User: The target is a YdhG-like domain-containing protein.

Target sequence: MKATPNQKSDHVTSLLADNLEKSLYIKAEEIRQWLLDTPGISEAVKYKIPFYDFHGPLIYFNPQKDHLIIGFTKGTRIEDPFGLLIGDQKQIRHFMLDDIVDFRETLPFYIDEAIRINKILKK

Starting nanobody, numbered sequentially along the chain: EVQLVESGGGLVQPGGSLRLSCVGSGRTDDIAFMGWYRQAPGQEPEFLARIRDDGRIYYADSVKGRFTISRDLAKSTVYLQMDYLKPEDTAVYYCNAILQSEPRFAWGQGTQVTVSS

Computed backbone of the complex, before any changes:
Amino acid sequence: MKATPNQKSDHVTSLLADNLEKSLYIKAEEIRQWLLDTPGISEAVKYKIPFYDFHGPLIYFNPQKDHLIIGFTKGTRIEDPFGLLIGDQKQIRHFMLDDIVDFRETLPFYIDEAIRINKILKK
Amino acid sequence: EVQLVESGGGLVQPGGSLRLSCVGSGRTDDIAFMGWYRQAPGQEPEFLARIRDDGRIYYADSVKGRFTISRDLAKSTVYLQMDYLKPEDTAVYYCNAILQSEPRFAWGQGTQVTVSS
Repeated sequence: MKATPNQKSDHVTSLLADNLEKSLYIKAEEIRQWLLDTPGISEAVKYKIPFYDFHGPLIYFNPQKDHLIIGFTKGTRIEDPFGLLIGDQKQIRHFMLDDIVDFRETLPFYIDEAIRINKILKK
Repeated sequence: EVQLVESGGGLVQPGGSLRLSCVGSGRTDDIAFMGWYRQAPGQEPEFLARIRDDGRIYYADSVKGRFTISRDLAKSTVYLQMDYLKPEDTAVYYCNAILQSEPRFAWGQGTQVTVSS
């Protein structure tokens, strides 16, 4: 299943709404809107979770009931100035969101870096 | 899982100092980082400090130079030394932790700090 660029997928909407508590769903939609406002980003469901593409795989949302895992597919290439990325995988790193941790002062940096990295690797 | 218990809060005069403790139990050998947040009435939670498993330390600009995070690995305990306290530091202070293998925060119950004459 595939969403067109810069349009919301009904399947992503229902997946997030069905799997997240309301407070986290609202935060996930805020982050999703920011991503979809970026020219060239598209979303689709892959492996039963939302994936975001920008010149290749960029980010995925892995919703859990009481937290949201945001996966950075090239996370090992991202400088972690806030110390918030976790995981031991060769490429992927995770940012974890709950009801308390404020994402607005940190997550935009990680997203911007992921976008920059995909632009570089496109060449 | 990991469980966290904060202690050391209380009433202190402006200009004073206080040391908070956060004791971890459970799967403490897999902690990726531990940190401190605070929340004043009617405010959103505010990040203060974080210490990673490799010893890297991060501070919010608002407390840099006044607050110091440290840890005792043998006791699975992190500390927040708070110096030159101001009335605007009045809040409930929370400790958190996250495991390397499990991306879900554990939170303590909070401890009240009140800075008042």

Advisor: All structures and binding outcomes here are computed predictions, not measurements.

User: What do R50F and Y58D do to the nanobody?

Advisor: The mutant is predicted to bind far more weakly. In the parent's CDR2, R50 hydrogen-bonds to the backbone of target F82 and rests against G83 and L84, while binder Y58 covers target P81, F82 and G83. The mutant cannot be placed reliably, so losing that bond and that aromatic cover is only a plausible cause. The starting design remains the parent.

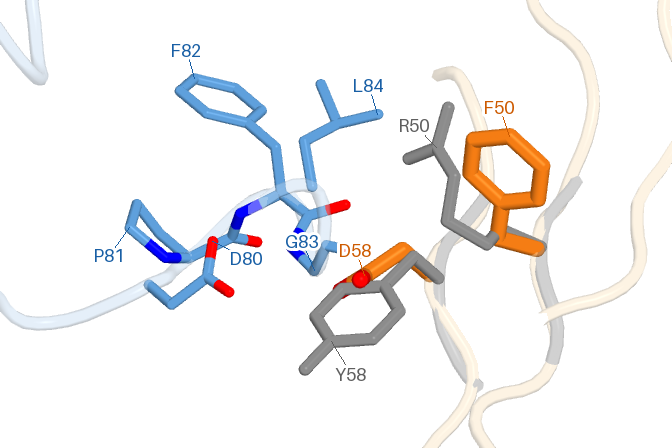
R50F and Y58D are overlaid on the parent's pose, with old side chains gray, new ones orange and target residues D80 to L84 blue. Dashes in these pictures mark polar contacts in a single prediction; the description keeps to bonds found in a majority of the models.

User: What about F33Y, P103E and F105L?

Advisor: Computed binding goes up, and this mutant becomes the parent. In CDR1, Y33 lies against target L84 and I86 as the phenylalanine does. In CDR3, E103 gives up target I86, keeps I69 and M96, and adds hydrogen bonds to H94 and, through its own backbone, H67. Binder L105 keeps target M96 and D98 and trades V101 for H67. The new bonds may outweigh some packing lost elsewhere, though no single edit can take the credit.

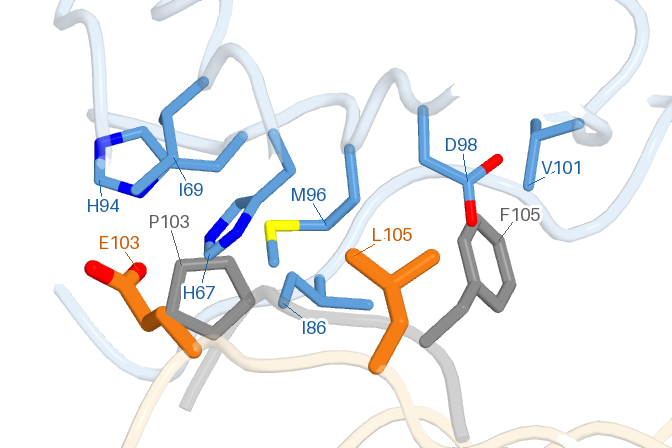
P103E and F105L are shown with target H67, I69, I86, H94, M96, D98 and V101.

User: How do Y33R and Y58F fare?

Advisor: They are expected to hurt badly, so the parent stays. F58 keeps the tyrosine's contacts. R33 gains a hydrogen bond to the backbone of target L84 but leaves I86, and the bonds to target H67 and H94 pass from binder E103 to its neighbour E102. Putting a charge where a ring covers hydrophobic residues seems the likelier problem.

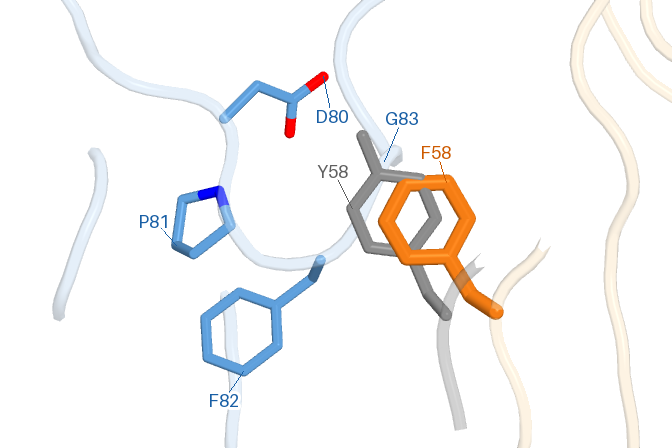
Y58F is shown beside target D80 to G83.

User: And Y58F with R104E?

Advisor: This mutant is predicted to bind more weakly and is not kept. F58 again covers target P81 to G83. In CDR3, R104 only grazes target D66, H67 and M96, and E104 grazes just the last two. An acid near target D66 could be unfavourable, but such faint contacts explain little.

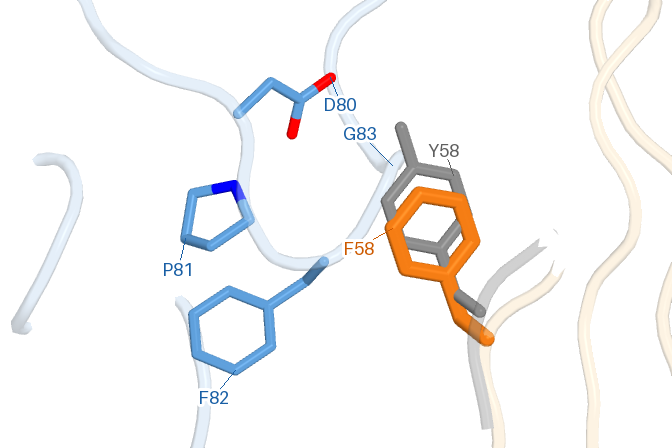
Y58F appears with target D80, P81, F82 and G83.

User: What happens with Y33E, Y58L and E103L?

Advisor: Computed binding drops sharply, and the parent stands. No dependable model of the complex emerges. The edits remove the rings over target L84, I86 and P81 to G83, along with the side chain that bonds to target H94, and any of these losses could matter.

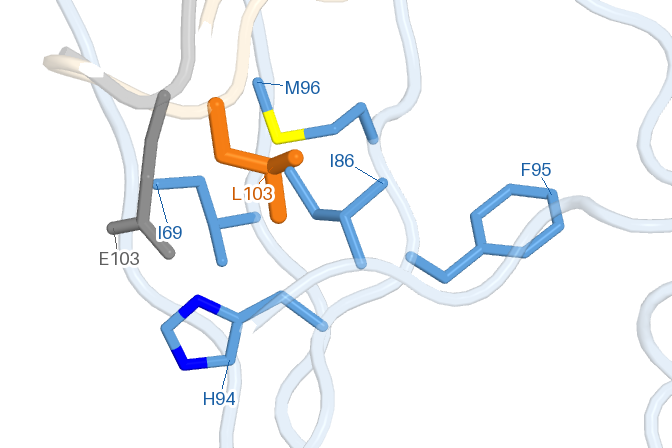
E103L is laid onto the parent's pose near target I69, I86, H94 and M96.

User: What about Y58F with L99S?

Advisor: The pair is expected to help, and both edits carry forward. F58 holds the same target patch, suggesting that the hydroxyl is dispensable, and CDR3 position 99 only brushes target I86 before and after. The shifts lie elsewhere: binder I98 gains target M96, binder R104 gains target H67, and binder L105 moves from target H67 and D98 to V101. Binder E103 loses its bond to target H94. Serine may let the loop settle differently, but the contacts give no clear reason for the gain.

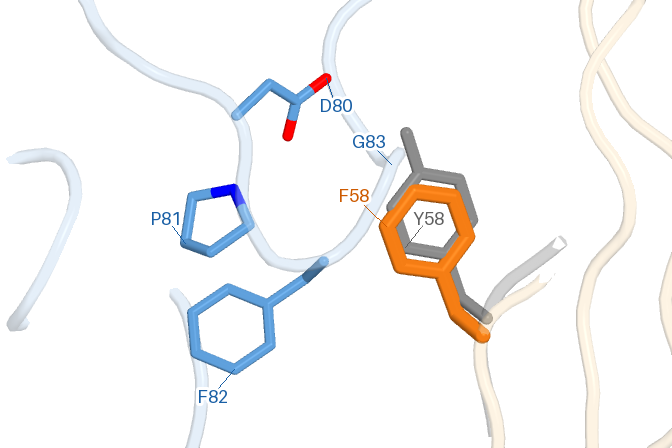
Y58F is drawn against the target stretch from D80 to G83.

User: How about R52Y, Q100Y and R104D?

Advisor: Predicted binding is much weaker, so the parent is unchanged. In the parent, R52 of CDR2 hydrogen-bonds to the backbone of target G83 and L85, Q100 of CDR3 bonds to the backbone of target G87, and binder R104 forms a salt bridge with target D66. The edits put all of these polar links at risk, although the mutant's placement is too uncertain to show which break.

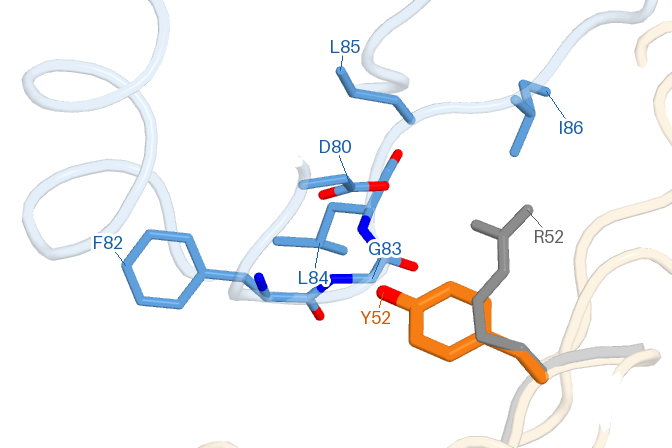
R52Y is superimposed on the parent's pose beside target D80 and F82 to I86.

User: What do I98V and S101R do?

Advisor: The mutant is predicted to bind more tightly and becomes the parent. Both edits are in CDR3. The smaller V98 still reaches target I86 and M96, and R101 lightly touches target D88, where serine has no steady partner. Binder E103 regains its bond to target H94 and binder L105 regains target H67 and D98, while binder R104 loses its salt bridge. Charge attraction or an easier loop fit may contribute, but the two cannot be separated.

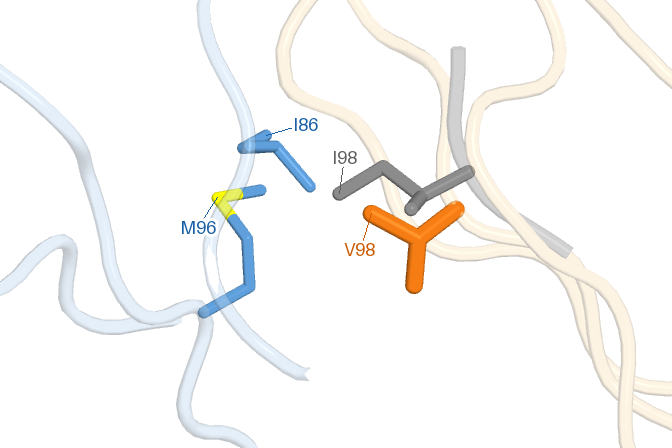
I98V is shown with target I86 and M96.

User: And R104Y with L105P?

Advisor: Computed binding goes down, and neither edit is kept. Y104 gains packing against target H67, and P105 keeps the leucine's partners, target H67, M96 and D98. Binder E103, however, loses target M96. Proline might strain the loop, though the contacts alone hardly account for the decline.

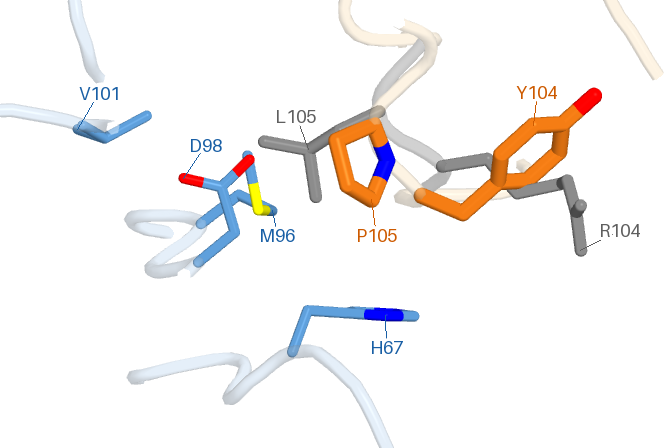
R104Y and L105P appear with target H67, M96, D98 and V101.

User: What comes of Y33N, R52W and R104Y?

Advisor: They are expected to hurt greatly, leaving the parent in place. The mutant has no trustworthy bound arrangement. Asparagine probably covers target L84 and I86 poorly, and tryptophan is unlikely to reproduce arginine's hydrogen bonds to the target backbone.

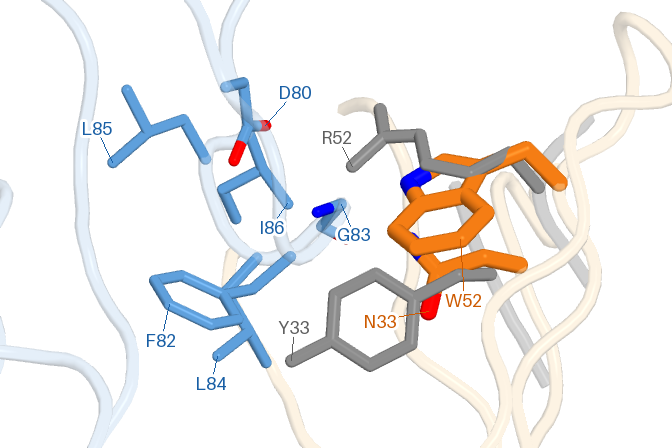
Y33N and R52W are overlaid on the parent's pose near target D80 and F82 to I86.

User: What about R52S and S99K?

Advisor: This mutant is predicted to bind far more weakly and is dropped. S52 makes no lasting contact, so the bonds to target G83 and L85 disappear. K99 skims target I86 just as serine does. That points toward position 52, where serine is presumably too short to reach.

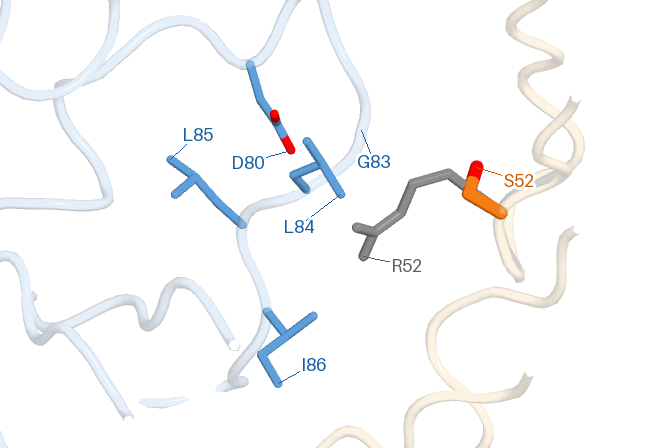
R52S is shown with target D80 and G83 to I86.

User: How do Y33F, Q100E and L105M compare with the parent?

Advisor: Computed binding goes down, so the parent holds. F33 keeps target L84 and I86, and E100 keeps the bond to target G87, but M105 loses target H67. Binder A32 and V98 also lose target I86 and M96, respectively, while binder E103 picks up target I86. Small packing losses may add up, with no obvious culprit.

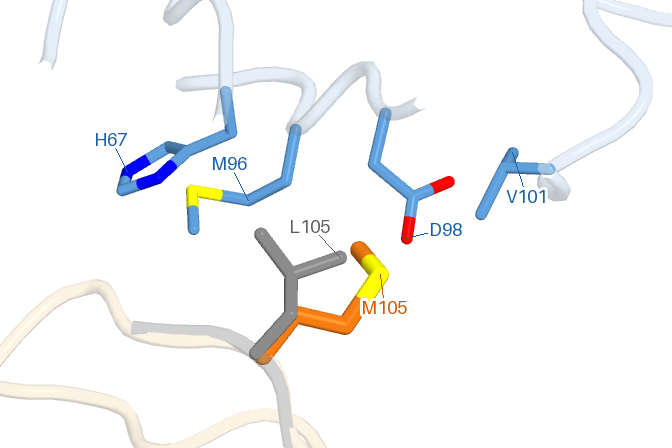
L105M is drawn among target H67, M96, D98 and V101.

User: And R52S with R104G?

Advisor: Modelled binding falls steeply, and the parent stays. S52 again has no stable hold on the target, while position 104 only grazes target M96 either way. Binder Q100 and E103 lose some packing too. A second large drop with R52S strengthens the inference that the arginine is an anchor.

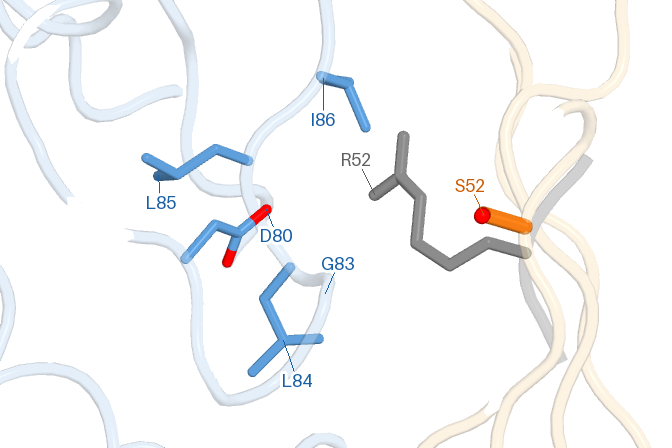
R52S appears beside target D80, G83, L84, L85 and I86.

User: What do Y33R and R56F do?

Advisor: The mutant is predicted to bind much more weakly and is set aside. F56 in CDR2 gains packing against target P81 and G83, but R33 again trades target I86 for a bond to the L84 backbone. Binder R52 gains a salt bridge with target D80 and loses its bonds to G83 and L85. The new contacts apparently do not make up for the lost ones.

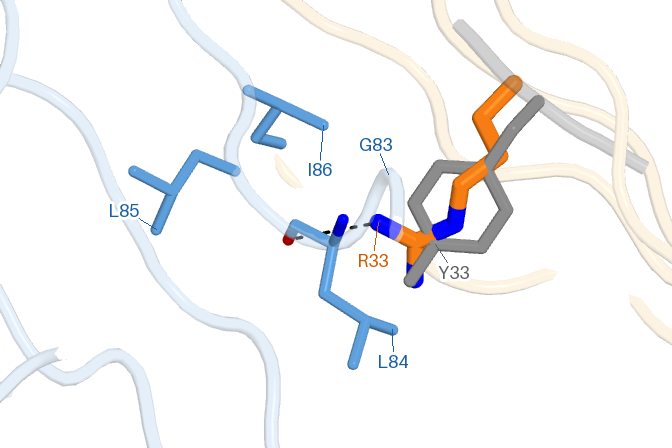
Y33R is shown against target G83 to I86.

User: What about Y33G, R52Y and F58L?

Advisor: These edits are expected to hurt severely, and none is kept. The complex cannot be modelled with confidence. Removing the rings at 33 and 58 together with the arginine probably strips away much of the grip on target P81 to I86.

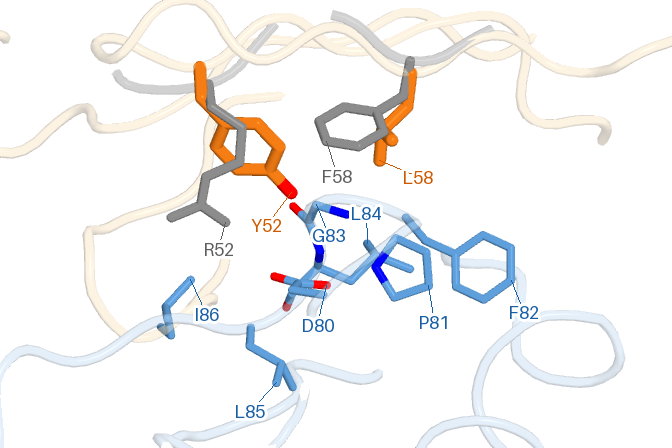
R52Y and F58L are laid onto the parent's pose along target D80 to I86.

User: And R101A with L105Q?

Advisor: Computed binding goes far down, so the parent remains. A101 loses the light touch on target D88. Q105 keeps target M96 and hydrogen-bonds to D98, but no longer packs against H67 or D98. Binder Y37 and E103 also lose target V101 and M96, respectively. A polar side chain at 105, the missing charge at 101, or both could be responsible.

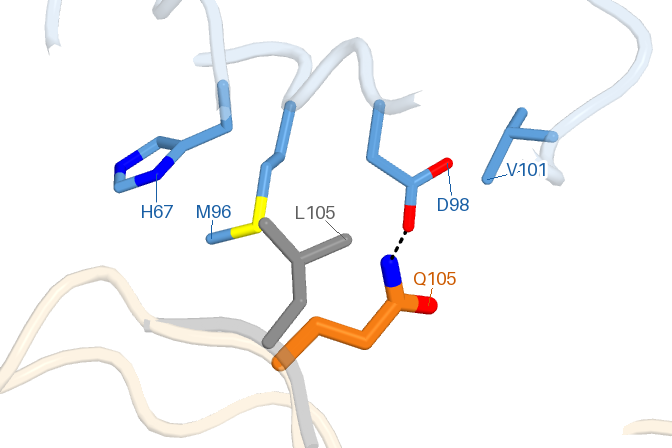
L105Q is shown with target H67, M96, D98 and V101.

User: Which design comes out best, and what does this target want?

Advisor: The best design is: EVQLVESGGGLVQPGGSLRLSCVGSGRTDDIAYMGWYRQAPGQEPEFLARIRDDGRIFYADSVKGRFTISRDLAKSTVYLQMDYLKPEDTAVYYCNAVSQREERLAWGQGTQVTVSS

It carries F33Y, Y58F, I98V, L99S, S101R, P103E and F105L, and is predicted to bind far more tightly than the start.

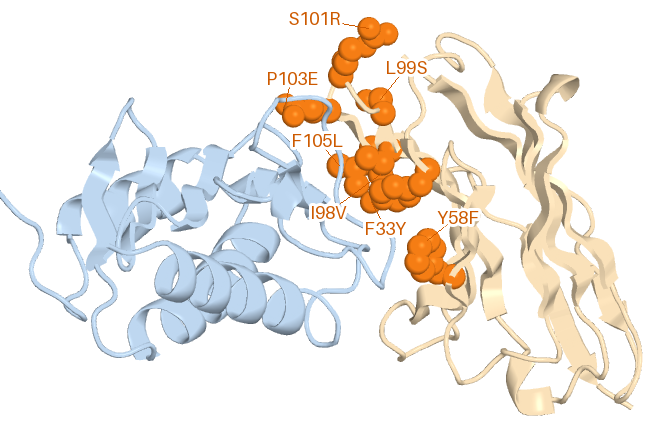
The final complex is shown with the target pale blue, the binder pale orange and side chains that differ from the start as orange spheres.

The predictions favor a binder that covers the target's P81 to G87 stretch while hydrogen-bonding to its backbone. That means aromatic rings at binder positions 33 and 58, arginines at 50 and 52, and a hydrogen-bonding side chain such as glutamine at 100.

Around target M96, they favor aliphatic side chains at binder 98 and 105, here valine and leucine, with glutamate at 103 to reach target H94. Serine at 99 and arginine at 101 accompany gains despite little direct contact. The framework takes part too, though no edit tests it: binder Y37, P45 and W107 meet target D98 and I100 to D102.

The predictions disfavor mutants that replace binder R52, lose the ring at 33 or 58, or put proline or glutamine at 105, and no mutant that replaces binder R104 improves. Since edits always come in groups, these preferences are inferences, best supported for arginine at 52 and an aromatic residue at 33.